# Mutating an antibody Fv against a Xanthomonadales polyhydroxyalkanoic acid system family protein

Target sequence: MSSILIIHQHNCSKNEACQRAEHMLDDIANDYNLKIEHDGDGQIYFSGSGIQGEVEINHEEIHISASLGFLMLAFKPIISDKIKNKLEEIF

Starting Fv: VH: EVQLVQSGAEVKKPGASVKVSCKASGYTFTKYYIHWVRQAPGQGLEWMGRINAKSGSTNYAQKFQGRVTMTRDTSISTAYMELSRLRSDDTAVYYCARGRLLYWGQGTLVTVSS VL: QSVLTQPPSVSEAPRQRVTISCSGSSSDLEAFIIHWYQQLPGKAPKLLIYYIGKRAAGVSDRFSGSKSGTSASLAISGLQSEDEADYYCAAYDIITQEWVFGGGTKLTVL

Backbone model:
Amino acid sequence: MSSILIIHQHNCSKNEACQRAEHMLDDIANDYNLKIEHDGDGQIYFSGSGIQGEVEINHEEIHISASLGFLMLAFKPIISDKIKNKLEEIF
Amino acid sequence: EVQLVQSGAEVKKPGASVKVSCKASGYTFTKYYIHWVRQAPGQGLEWMGRINAKSGSTNYAQKFQGRVTMTRDTSISTAYMELSRLRSDDTAVYYCARGRLLYWGQGTLVTVSS
Amino acid sequence: QSVLTQPPSVSEAPRQRVTISCSGSSSDLEAFIIHWYQQLPGKAPKLLIYYIGKRAAGVSDRFSGSKSGTSASLAISGLQSEDEADYYCAAYDIITQEWVFGGGTKLTVL
């Protein structure tokens, strides 16, 4: 298994950062057929064919941790870059 | 103030079931998951599973799959954990916790003895 | 059955510094977002630190956390008798999709 860990700074309130991250993940979920589950305390679980992980949001940062299945390994740089670019766009 | 208040201690015989309640207050119950974590005497913390308070959807730790049932009643802001076919090594303090395990109930001691 | 390994106990003199380790396999721990909990005797666990040393509200700056590769550490400086407790590292295991706790470390202040 290969993994991605992305840490992104934000200057929003925790509630605002959560709302923006949830919207981003819902859009990604529609595009890639992922199941998204919102824990409500700044934790979001996601899973789909070949990708699974979590998002943790605190008062200063957004942390994204994902595990890629064997068949998704070739897409790791693309997936990582997409997430980083989207985070820069919304924050 | 966020509070999670759990039901009282229970003594059970092997083979029985136990159902522990966790009443939430101080927040919107349906916006947060409830987790259940247990701790055997003198031992560490063990995550049992979580429930989405809004949908009722659950995720159980593999160890407890088939023996644990987590439910909730949104009308009284209460989560429940039921563990069946109890055995002596199920003796533990059972905790409920909200969200990313930030707010915890006071714990419920369940003793399983013959 | 813990993926996260902690020493079972540590001890140190008052006013000194102690470090509690949390380790796992390189493929697991590198992706995990590590948290630390304090459990005082007879009490429910309390969140101290979430990833990269962020302290929870009301937690003294004597507590700090760090992570390097497959190892995470909780450091407590200026030890006080009130710090005697059990300490747990925790993470959401993104592979098994379960929360996991380390085995716990009992801190004694001698």

The site on this bacterial protein lay mostly on β-strands, with an acidic stretch (Glu37, Asp39, Asp41) beside Tyr45 and a small-residue patch (Gly53, Ser65, Ala66, Ser67). Heavy- and light-chain residues carry the prefixes H: and L:, target residues carry none, and numbering is sequential along each chain. All structures and outcomes were computational predictions, untested by experiment.

## H:R50S + L:I94T

This candidate was predicted to bind far more weakly than the starting design, and no reliable pose emerged. H:Arg50 had formed a salt bridge with Glu37, and L:Ile94 had covered the small-residue patch. Lost charge pairing, lost nonpolar surface or both may have been responsible.

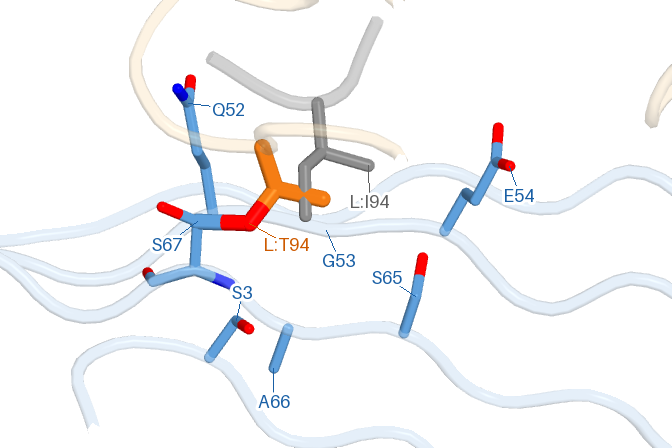
L:I94T near Gly53, Ser65, Ala66 and Ser67, with the old side chain gray, the new one orange and target residues blue. Here and below, any dashes link polar atoms that lie close in one sampled model; the description keeps to bonds found in a majority of the models.

## H:R98V + H:R100K

Grafting these mutations onto the starting design greatly loosened its predicted grip, leaving the pose uncertain. H:Arg98 had paired with Asp41 and H:Arg100 with Glu56. Valine cannot form a salt bridge, and lysine offers fewer hydrogen-bond donors than arginine.

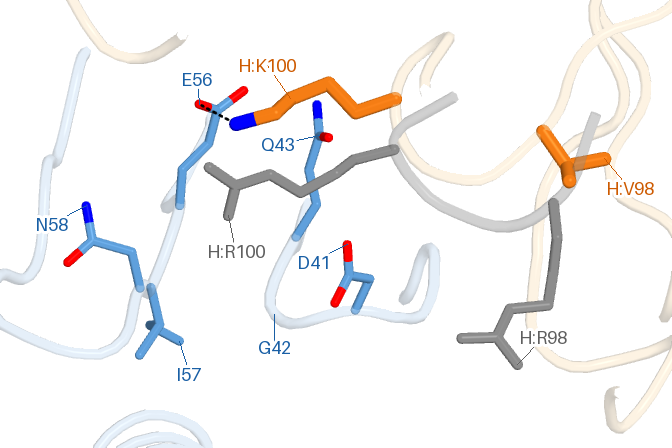
H:R98V + H:R100K near Asp41, Gln43 and Glu56.

## H:Y33F + H:R100K

Edited this way, the Fv was expected to bind more strongly, and it became the current lead. H:Phe33 lacked the tyrosine's hydrogen bond to Glu37 but lay against Glu37, His38, Asp39 and Tyr45, with its backbone bonded to Asp39. H:Asn52 took over as a hydrogen-bond partner for Glu37. H:Lys100 gave up the Glu56 salt bridge, escaped a like-charge approach to Lys14 and bonded to the Asp41 backbone. Lysine was therefore tolerable here, although neither mutation's contribution was isolated.

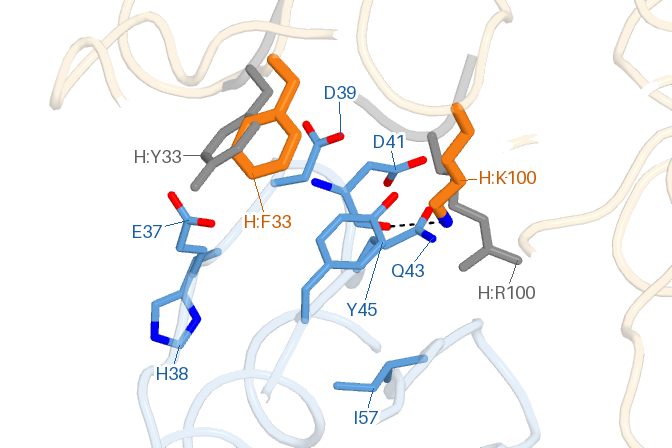
H:Y33F + H:R100K near Glu37, Asp39, Asp41 and Tyr45.

## H:R50Y + H:N52F + H:G99L

Modelling suggested much poorer binding than the current lead, with no dependable pose. H:Arg50 and H:Asn52 had both engaged Glu37, whereas H:Gly99 had only grazed Asp39. Two aromatic rings probably crowded the Glu37 carboxylate without balancing its charge.

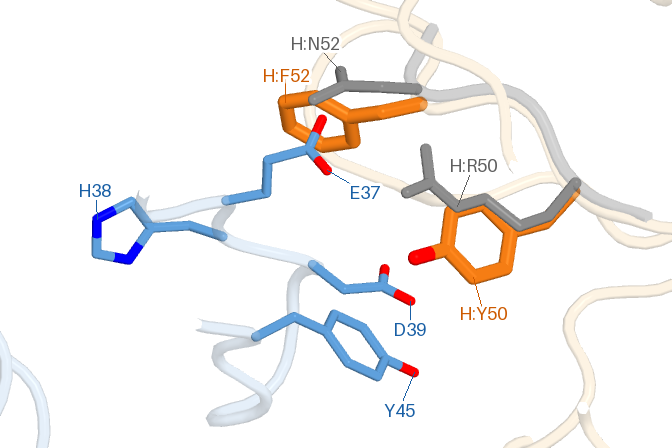
H:R50Y + H:N52F laid onto the earlier design's pose, near Glu37 and Tyr45.

## H:F33Y + H:R50Q

Swapping in this pair left a far weaker predicted binder that could not be placed with confidence. Tyrosine at H:33 had supported a pose in the starting design, so suspicion fell on H:Gln50, which could hydrogen-bond but could not replace the salt bridge to Glu37.

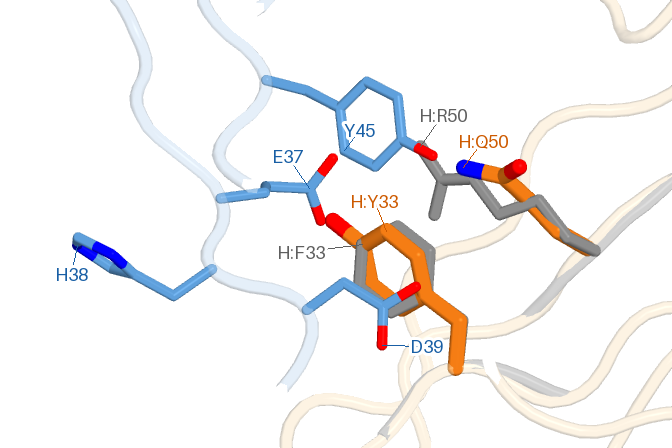
H:F33Y + H:R50Q laid onto the earlier design's pose, near Glu37, Asp39 and Tyr45.

## H:G99F + L:A31I + L:I95A

Under these mutations the modelled interface became stronger, and all three were carried forward. H:Phe99 rested on Asp39, which glycine had scarcely reached. L:Ile31 traded a backbone hydrogen bond to Ser65 for packing against Ser3. L:Ala95 kept the backbone bond to Gln52, which evidently needed no large side chain.

Elsewhere, H:Lys31 gained a salt bridge with Asp41 and H:Ser57 a hydrogen bond to Lys35, while H:Lys100 lost its contacts with Asp41 and Gln43. The benefit may have come from this wider rearrangement.

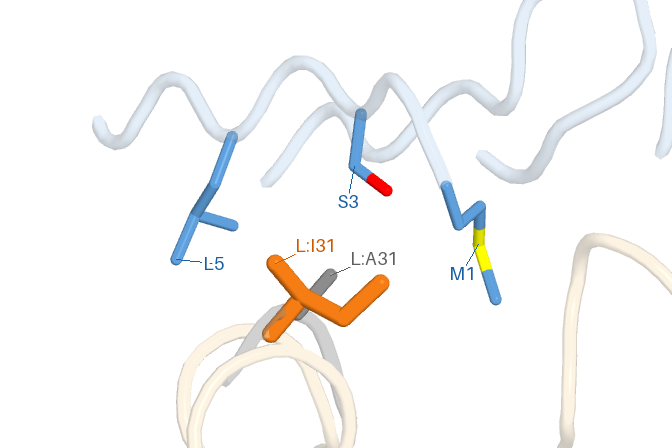
L:A31I near Met1, Ser3 and Leu5.

## H:F33H + H:S57Q + L:Y51H

Predicted affinity declined sharply from the current lead, and no pose was convincing. The mutations replaced the phenyl ring lying on Glu37, Asp39 and Tyr45, the serine bonded to Lys35, and the tyrosine resting on Glu56. With three contact points disturbed, the cause could not be assigned.

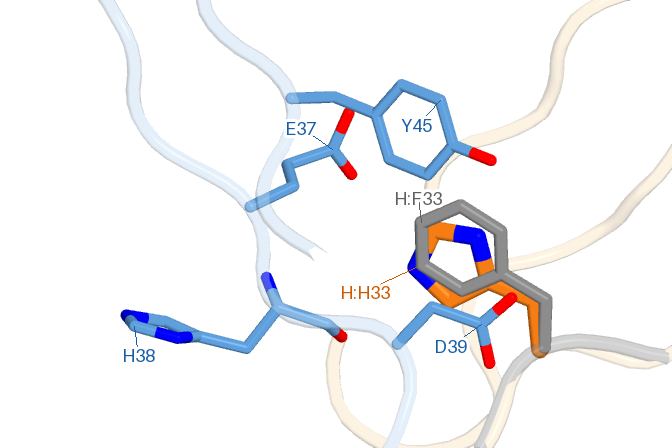
H:F33H laid onto the earlier design's pose, near Glu37, Asp39 and Tyr45.

## H:F33H + L:I33T

Introducing this pair markedly loosened the modelled grip. H:His33 kept the phenylalanine's contacts and added a hydrogen bond to the His38 backbone. L:Thr33 bonded to Glu56, whereas isoleucine had only brushed Glu54. However, the H:Lys31–Asp41 salt bridge and the H:Asn52–Glu37 bond disappeared. The new polar contacts may not have repaid those losses or the cost of shedding bound water.

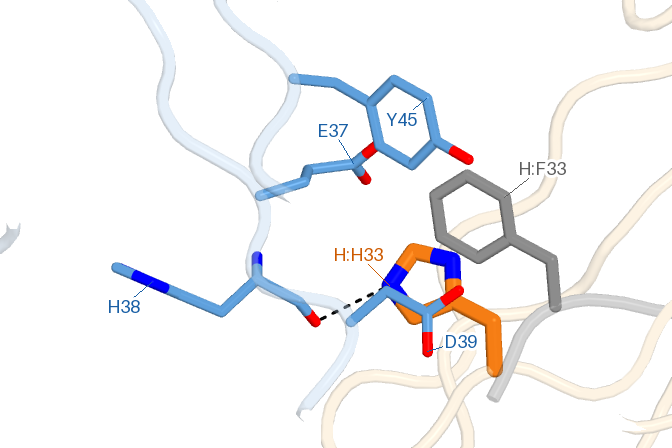
H:F33H near Glu37, His38, Asp39 and Tyr45.

## H:F33R + L:Y51S + L:Y92W

With these mutations the Fv was expected to bind much less strongly, and its position was unresolved. H:Phe33 and L:Tyr92 had both touched Tyr45, and L:Tyr51 had covered Glu56. Arginine might seem suited to the acidic stretch, but disrupted aromatic packing plausibly outweighed any attraction.

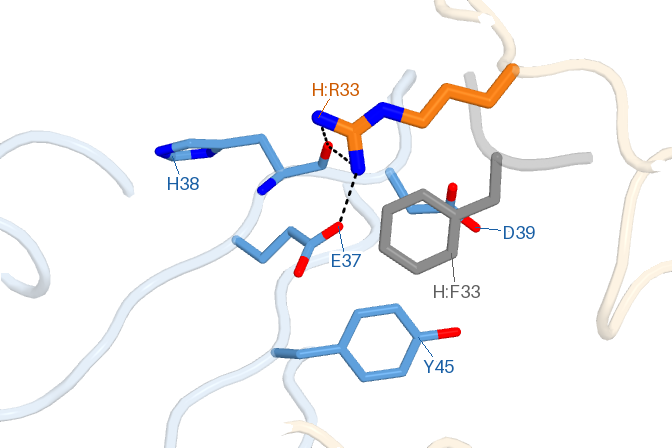
H:F33R near Glu37, Asp39 and Tyr45.

## H:Y32G + H:F33L

The calculation pointed to poorer binding. H:Gly32 lost the tyrosine's packing on Gly40, and H:Leu33 retained Asp39 and Tyr45 but not Glu37. Although H:His35 gained a bond to Asp39, H:Lys31 lost both its backbone bond to Gly40 and its Asp41 salt bridge. The two rings may have helped hold CDR-H1 in place.

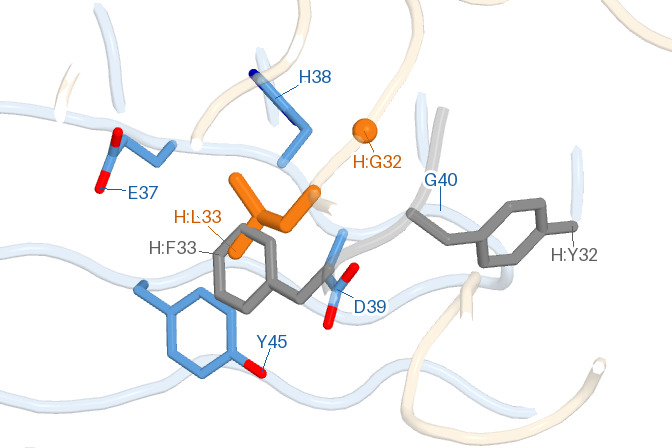
H:Y32G + H:F33L near Glu37, Asp39, Gly40 and Tyr45.

## H:K31R + H:Y32L

These substitutions made a much weaker predicted binder, without a trustworthy pose. Both original residues had lain against Gly40, and H:Lys31 had paired with Asp41. Preserving the positive charge was not enough, perhaps because the loop's fit depended on side-chain shape.

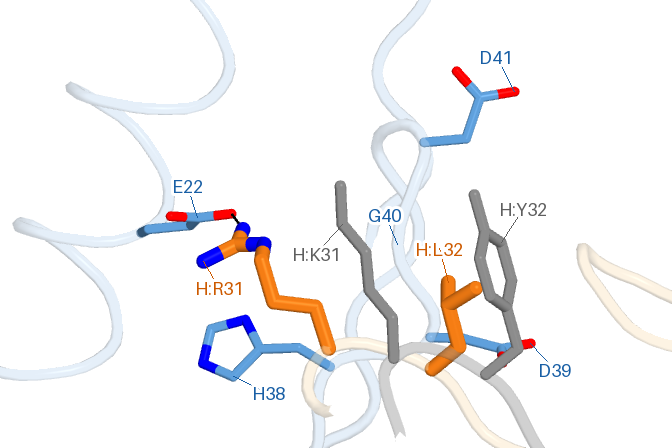
H:K31R + H:Y32L near Asp39, Gly40 and Asp41.

## H:R98E + L:E30F

The computed interface strengthened, and this candidate became the current lead. H:Arg98 had by then lost steady target contact, and H:Glu98 sat near the like-charged Asp39. L:Glu30 had barely reached Leu5, and L:Phe30 made no stable contact.

Direct contacts thus did not explain the gain. CDR-L1 may have settled differently, since L:Asp28 now bonded to Ser3, L:Ile31 packed against Leu5 and L:Phe32 met Ser65. H:Phe99 meanwhile left Asp39.

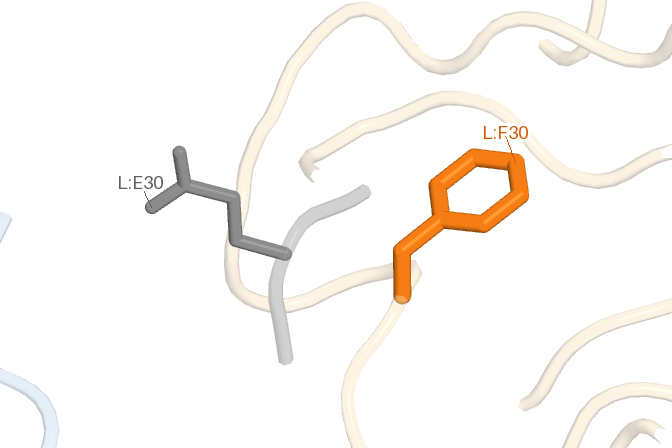
L:E30F with the old binder laid onto the new pose and no target residue close enough to draw.

## L:S27Y + L:I94S

Predicted affinity fell below that of the current lead. L:Ser27 had grazed Met1, and tyrosine found no steady partner. L:Ser94 hydrogen-bonded to Ser67 but surrendered the isoleucine's packing across the small-residue patch. The newly gained CDR-L1 contacts also vanished, so either loop could have contributed.

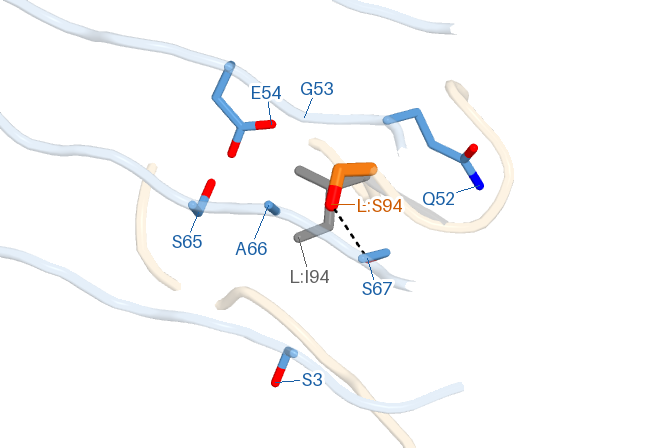
L:I94S near Gly53, Ser65, Ala66 and Ser67.

## H:K31P + H:S57T + L:Y92F

Adding these mutations severely weakened the predicted hold on the target. H:Pro31 kept the backbone bond to Gly40 but could not pair with Asp41. H:Thr57 touched Glu37 instead of bonding to Lys35, and the H:Arg50–Glu37 salt bridge was lost. L:Phe92 still met Tyr45, making the missing polar contacts the likelier cause.

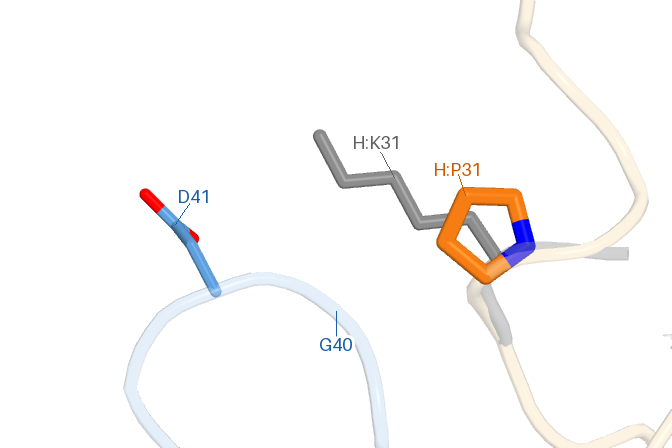
H:K31P near Gly40 and Asp41.

## L:Y92R + L:I94L

So mutated, the Fv was predicted to bind less strongly. L:Arg92 stayed against Tyr45 and added a salt bridge with Glu54. L:Leu94, however, touched only Ser65 of the patch, and L:Phe32 lost Ile7 and His63. The new charge pair apparently did not compensate for reduced packing.

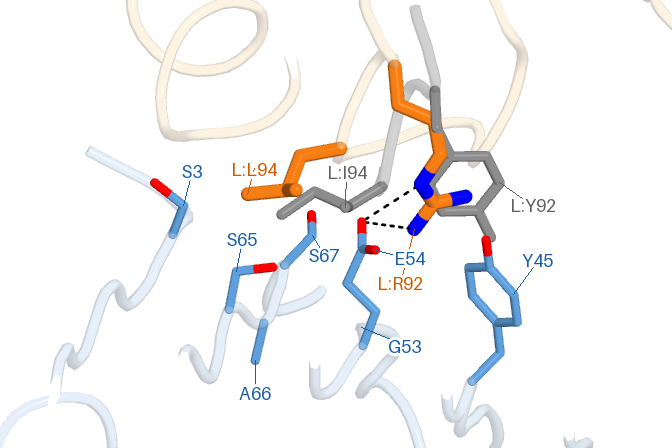
L:Y92R + L:I94L near Tyr45, Glu54, Ser65 and Ser67.

## L:S26G + L:S27T

Modelling indicated poorer binding. Neither position made steady target contact before or after mutation, yet the L:Asp28–Ser3 bond and L:Ile31–Leu5 packing were lost. An indirect change in CDR-L1 shape was a plausible explanation.

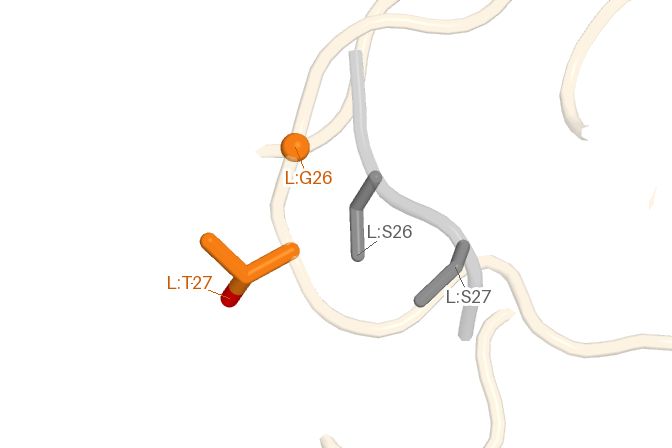
L:S26G + L:S27T with the old binder laid onto the new pose and no target residue close enough to draw.

## Best design and what the target wants

The best design carried H:Y33F + H:R98E + H:G99F + H:R100K + L:E30F + L:A31I + L:I95A. It had a confidently modelled interface and was predicted to bind far better than the starting Fv.

Final sequence: VH: EVQLVQSGAEVKKPGASVKVSCKASGYTFTKYFIHWVRQAPGQGLEWMGRINAKSGSTNYAQKFQGRVTMTRDTSISTAYMELSRLRSDDTAVYYCAEFKLLYWGQGTLVTVSS VL: QSVLTQPPSVSEAPRQRVTISCSGSSSDLFIFIIHWYQQLPGKAPKLLIYYIGKRAAGVSDRFSGSKSGTSASLAISGLQSEDEADYYCAAYDIATQEWVFGGGTKLTVL

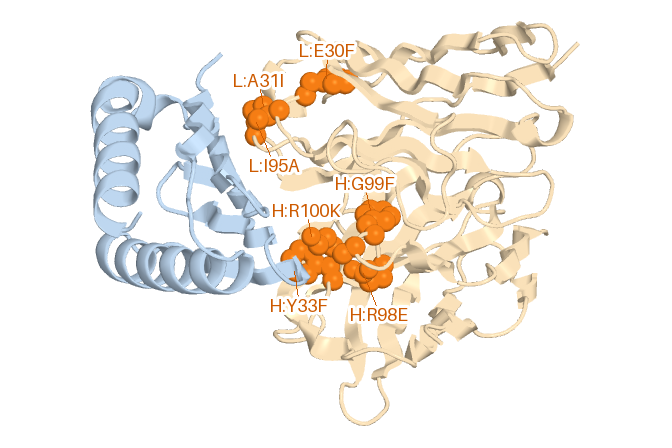
The whole final complex, with the target pale blue, the binder pale orange and side chains that differ from the start as orange spheres.

Because mutations were always combined, preferences at single positions remained inferences. Along the acidic stretch, the predictions favored H:Arg50 and H:Asn52 at Glu37, H:Lys31 at Asp41, and a small hydroxyl side chain at H:57 for Lys35. They also favored aromatic rings, with H:Tyr32 on Gly40 and H:Phe33 across Glu37, Asp39 and Tyr45.

On the light chain, they favored β-branched, nonpolar L:Ile94 over the small-residue patch, hydrophobic L:Ile31 and L:Phe32 against Leu5, Ile7 and Ser65, and tyrosines at L:51 and L:92 against Glu56 and Tyr45.

The predictions disfavored removing the charge at H:50 or H:31, placing histidine, arginine or leucine at H:33, and trading broad packing for an isolated hydrogen bond or salt bridge. They also argued for caution around CDR-L1, where mutations away from the interface accompanied both gains and losses.